Student: A loop phenylalanine, among leucines and a tyrosine, marks this site on an AraC family transcriptional regulator from an unclassified Halomonas.

The target sequence, possibly a single domain: MQETCDRLMGQAQAATGASSSVYRILMELPGDFPSMEQVACTLNMTSQTLRRRLEAEGTTFQIIADEVRSTLAHEYLRTTKFSVLDIAILLGFSNSAGFRKALKRWTGMIPSQIRR

The starting minibinder, 93 residues long: PSLAERQRMAQEMVERLERAETPEEVAEALKAFGKVMSQLPFTAKQFEAVARVLRRFVQDESLPPDIRAQARLLYRGTLFLLMRVRKEEAAAQ

Computed backbone of the complex, before any changes:
């Protein structure tokens, strides 16, 4: 109870809205990349309410999720020797081709350029 | 290196993570682990030990934010590899 309350209070003090909370949750949750429904549940709200709040802040869950995936992909490529396929699976892609296309769109770079 | 050498390197990496205490030691252990975590033949038990240590680093508010972020990144990667190794070990039995 106390640890959960302190964490939520710390997030509220460091975050200025729903978008910052979503970003932190996506960066911090282990395992498979979470869905909007799972993130909304963690924030004690419905997906519809979360979507509305994000829209009020000028963003969407998809935009934030793409930003997180881009950051994680860059860090895995730069700091580990994970294969591109493993990174793609880790970030919720079904294959490396879709991941490479998304990575190029997000960063303007291919994996080998990031690993340099 | 031989399989036996790679197995010893994996165990040494686990022990290095376990004994790291200062922010500098943690940072260097995380850097080393990042380079070998997908390359060495860690067992499921070894990845479980690593996951426990990495979770401790993530939760340690005395560590700098960038070090905690790297620990979180590698924790996620460790859980991914652990699931794969558990599946392989179960299939071998």

Tutor: All structures and outcomes here are computed predictions, not measurements. The binder's fourth helix runs across the site, while its second meets the target's Lys81 and that phenylalanine, Phe82.

Student: What happens with leucine in place of the binder's Gly34 and glutamine in place of its Leu73?

Tutor: The modelled interaction gets much weaker. Gly34, in helix two, only grazes the target, but Leu73, in helix four, rests against target Leu72, Glu75 and Tyr76. The variant has no reliable placement, and either change could be responsible.

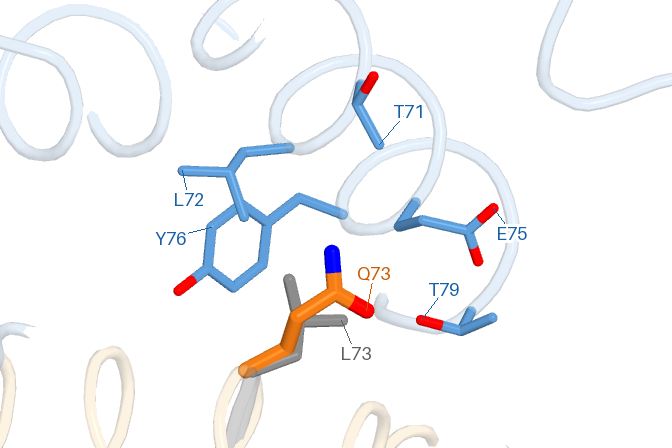
Glutamine (orange) in place of Leu73 (gray), overlaid on the earlier pose, with target residues including Leu72, Glu75 and Tyr76 in blue. In every panel, a dashed line is a polar contact in that particular model; the text counts only contacts that most of the models share.

Student: And leucine in place of the binder's Tyr75?

Tutor: Much weaker in the model. This fourth-helix tyrosine lies against target Pro30, whereas leucine meets target Ile89, with the binder docked differently. The contacts don't explain why it moves.

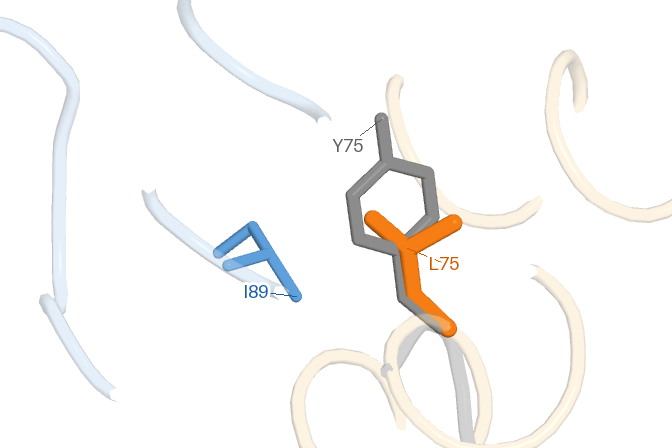
Leucine in place of Tyr75 beside target Ile89, with the old binder overlaid on the new pose.

Student: What about glutamine in place of binder Leu73 alone?

Tutor: The predicted interaction weakens sharply, and no dependable pose emerges. This change is therefore damaging by itself, probably because a polar amide poorly replaces leucine's hydrophobic fit against target Leu72 and Tyr76.

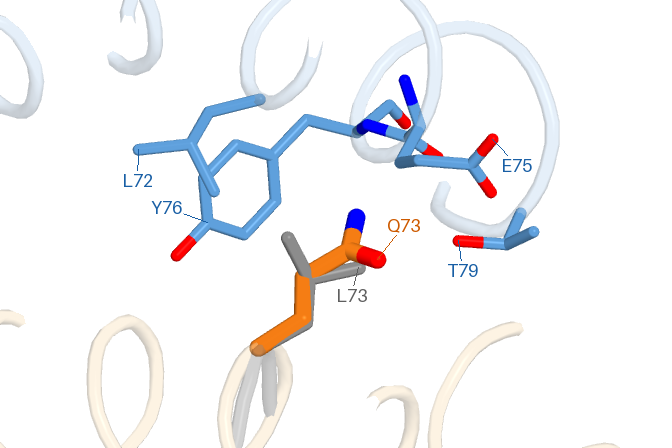
Glutamine in place of Leu73, overlaid on the earlier pose, near target Leu72, Glu75 and Tyr76.

Student: Suppose the binder has arginine in place of Met37 and asparagine in place of Arg76.

Tutor: Its modelled interaction becomes far weaker. Met37 lies against target Phe82, while Arg76 hydrogen-bonds to the target backbone at Leu26, Met27 and Leu29. Asparagine may be too short, or a charge unwelcome beside Phe82, but the variant's placement is too uncertain to tell.

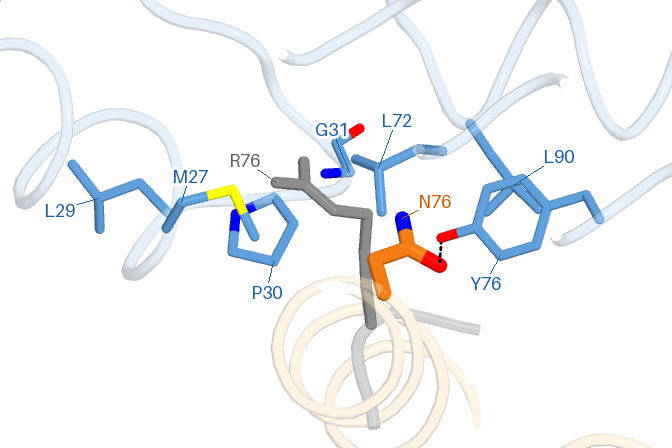
Asparagine in place of Arg76, near target Met27, Leu29 and Leu90.

Student: Alanine in place of binder Gly77, with histidine in place of Arg84?

Tutor: That greatly weakens the computed interaction, leaving no trustworthy pose. Gly77's backbone hydrogen-bonds to target Tyr76, and Arg84 forms a salt bridge with target Asp86. A methyl group might crowd the former contact, and the shorter, mostly neutral histidine might lose the latter.

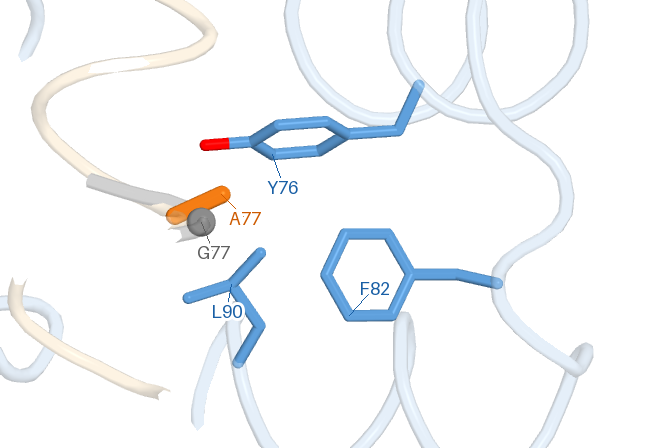
Alanine in place of Gly77, near target Tyr76, Phe82 and Leu90.

Student: How does lysine in place of binder Gly77 fare?

Tutor: The modelled interaction is far weaker, with no clear docking. Glycine probably lets helix four approach target Tyr76 closely, leaving little room for a side chain.

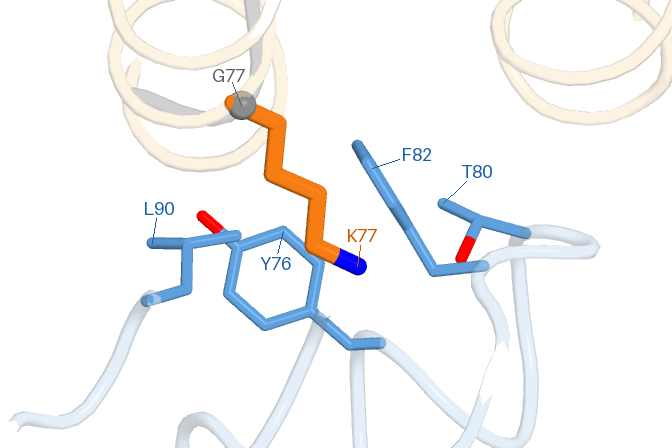
Lysine in place of Gly77, overlaid on the earlier pose, near target Tyr76, Thr80 and Phe82.

Student: And proline in place of binder Arg72, plus glutamine in place of Phe80?

Tutor: A much weaker interaction is predicted, with the placement unresolved. Arg72 leans on target Glu28, and Phe80 nestles among target Phe82, Asp86, Ile89 and Leu90. Proline could distort the helix, and glutamine could forfeit the hydrophobic packing; their effects aren't separated.

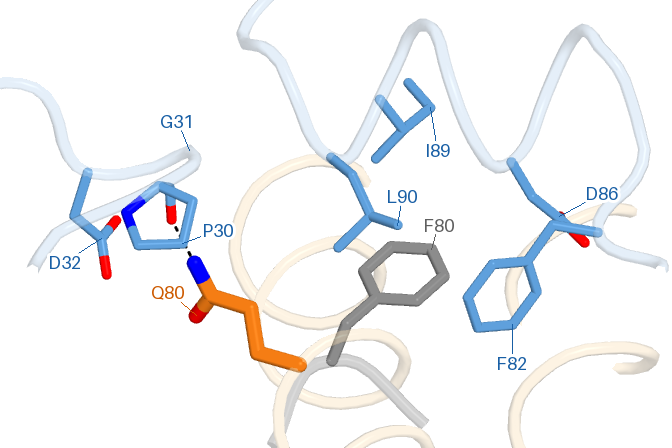
Glutamine in place of Phe80, near target Phe82, Asp86, Ile89 and Leu90.

Student: What about glutamate in place of binder Lys35 and isoleucine in place of Val53?

Tutor: The modelled interaction gets stronger, and both changes enter the working design. Lys35, in helix two, only brushes target Thr79 and Lys81, whereas glutamate forms a salt bridge with Lys81. Position 53, in helix three, has no lasting target contact either way. Trading like charges for opposite ones is the likelier explanation, though isoleucine may contribute.

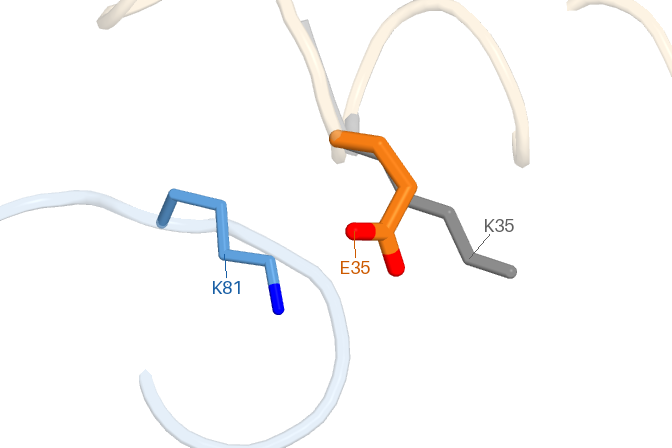
Glutamate in place of Lys35, beside target Lys81.

Student: On that working design, phenylalanine in place of Tyr75 and leucine in place of Phe80?

Tutor: Together they make the predicted interaction far weaker, and the pose is unreliable. The binder gives up a hydroxyl near target Pro30 and an aromatic ring against target Phe82, Ile89 and Leu90. Leucine may underfill that patch, but neither change is isolated.

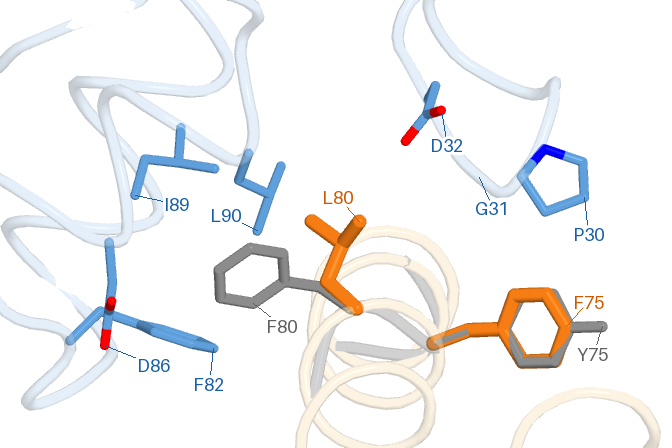
Phenylalanine in place of Tyr75 and leucine in place of Phe80, overlaid on the earlier pose, near target Pro30, Phe82 and Ile89.

Student: Valine in place of binder Leu73?

Tutor: The modelled interaction gets weaker. Valine keeps the contacts with target Glu75 and Tyr76 but misses Leu72, and binder Gln70 loses its hold on target Thr79. Although hydrophobic, valine may be too short here.

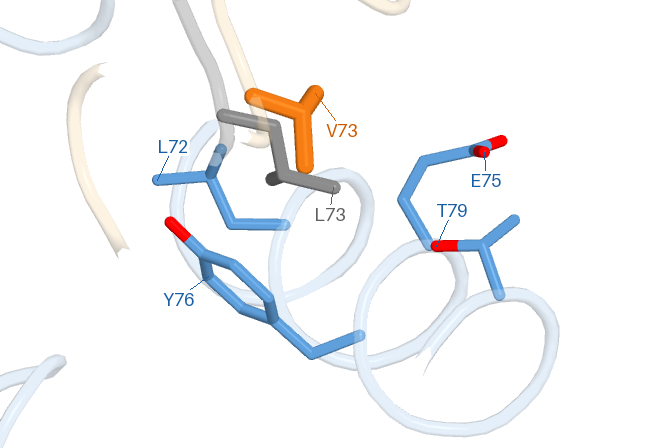
Valine in place of Leu73, near target Leu72, Glu75, Tyr76 and Thr79.

Student: What of lysine in place of binder Arg76, with valine in place of Leu79?

Tutor: Predicted strength is about the same, so the working design stays. Lysine still hydrogen-bonds to the target backbone at Leu26 and Leu29 and touches Leu90, losing Met27 but gaining Leu72. Valine, like leucine, rests on target Pro30. Another long, positive donor apparently can serve at position 76.

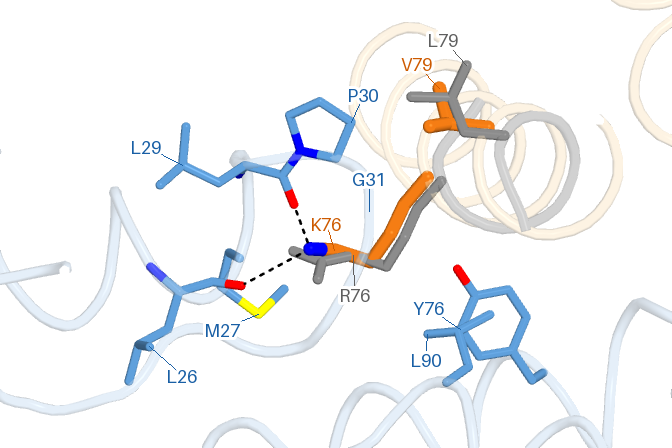
Lysine in place of Arg76 and valine in place of Leu79, near target Leu26, Leu29 and Pro30.

Student: Glutamine in place of binder Met37, with leucine in place of Tyr75?

Tutor: The computed interaction weakens greatly. The binder docks differently, position 37 leaves target Phe82, and leucine meets target Ile89 instead of Pro30. This resembles the leucine-only variant, so glutamine's share is unclear.

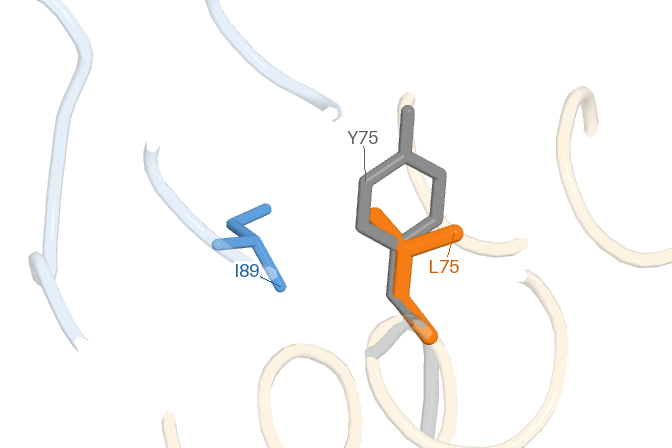
Leucine in place of Tyr75 near target Ile89, with the old binder superimposed on the new pose.

Student: And phenylalanine in place of binder Leu73?

Tutor: The modelled interaction comes out far weaker. Like valine, the ring keeps target Glu75 and Tyr76 but loses Leu72, and binder Gln70 parts from target Thr79. With polar, smaller and larger replacements all faring worse, leucine's shape seems to matter alongside its hydrophobicity.

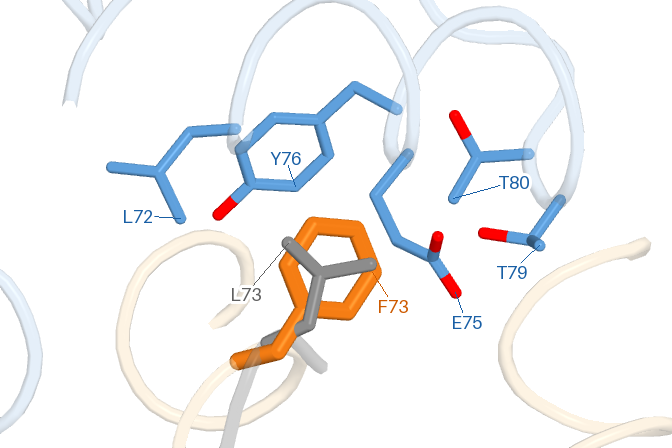
Phenylalanine in place of Leu73, near target Leu72, Glu75, Tyr76 and Thr79.

Student: What does lysine in place of binder Met83 do?

Tutor: It strengthens the predicted interaction and joins the working design. Methionine has no persistent target contact, whereas lysine reaches from helix four to form a salt bridge with target Asp32. That added charge pair plausibly explains the gain.

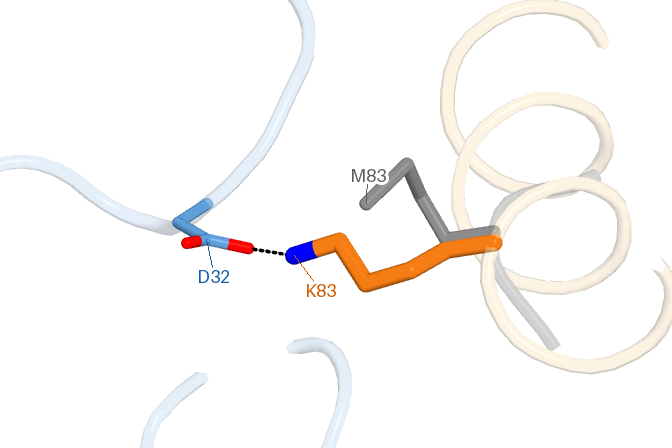
Lysine in place of Met83, beside target Asp32.

Student: Lysine in place of binder Gln70, with methionine in place of Leu74?

Tutor: The modelled interaction holds about level, and neither change is kept. Lysine touches target Thr79 without glutamine's hydrogen bond, while methionine settles against target Thr80, which leucine only skims. These effects may cancel, or both may be minor.

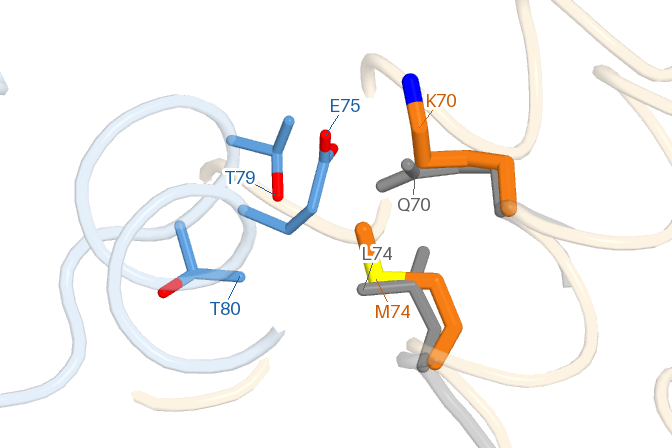
Lysine in place of Gln70 and methionine in place of Leu74, near target Glu75, Thr79 and Thr80.

Student: And alanine in place of binder Gly34, with arginine in place of Tyr75?

Tutor: Predicted strength hardly moves, so the working design stands. Alanine, like glycine, grazes target Thr79, Thr80 and Lys81. Arginine only brushes target Pro30, and binder Gln70 loses target Thr79. Neither tyrosine's packing nor the Gln70 contact therefore looks indispensable.

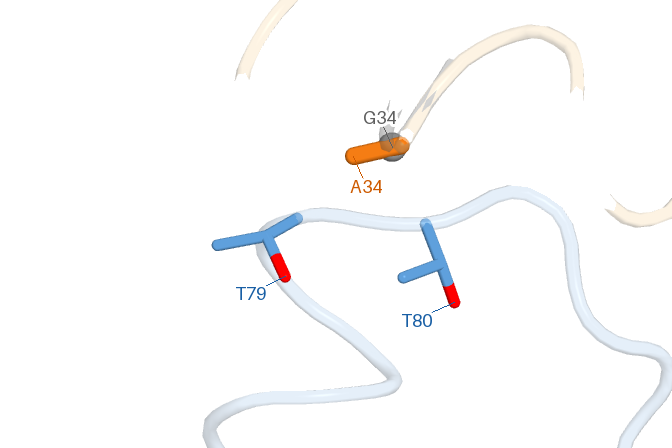
Alanine in place of Gly34, near target Thr79 and Thr80.

Student: Which design is best overall?

Tutor: The one with glutamate in place of Lys35, isoleucine in place of Val53 and lysine in place of Met83. Its modelled interaction is far stronger than the starting design's, and its interface is confidently predicted.

Its sequence: PSLAERQRMAQEMVERLERAETPEEVAEALKAFGEVMSQLPFTAKQFEAVARILRRFVQDESLPPDIRAQARLLYRGTLFLLKRVRKEEAAAQ

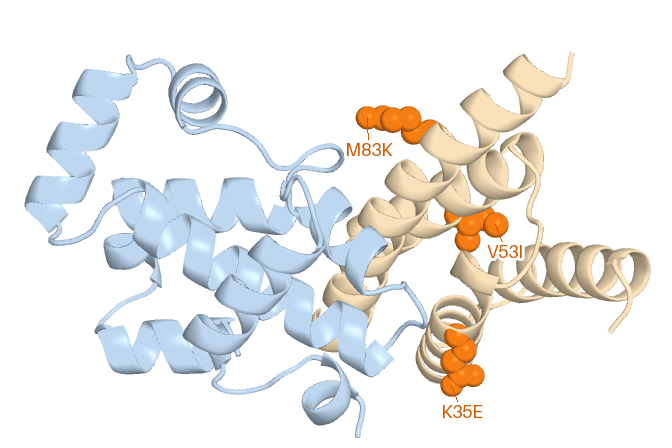
The whole final complex, with the target pale blue, the binder pale orange and side chains that differ from the start as orange spheres.

Student: So what does this target want from a binder?

Tutor: The predictions favor a close-fitting hydrophobic center edged with complementary charges. On the binder, that means leucine at 73 and glycine at 77 against target Tyr76. Judging from paired changes, it probably also means phenylalanine at 80 and methionine at 37 against target Phe82, and arginine or lysine at 76 to reach the target backbone around Leu26 and Leu29. Around these, binder Glu35, Lys83 and Arg84 pair with target Lys81, Asp32 and Asp86, respectively.

The predictions disfavor making binder position 73 polar, smaller or bulkier, crowding position 77, or putting leucine at 75, where tyrosine and apparently arginine are tolerated. They favor preserving the packed center and giving underused neighboring positions a charge opposite to the target's.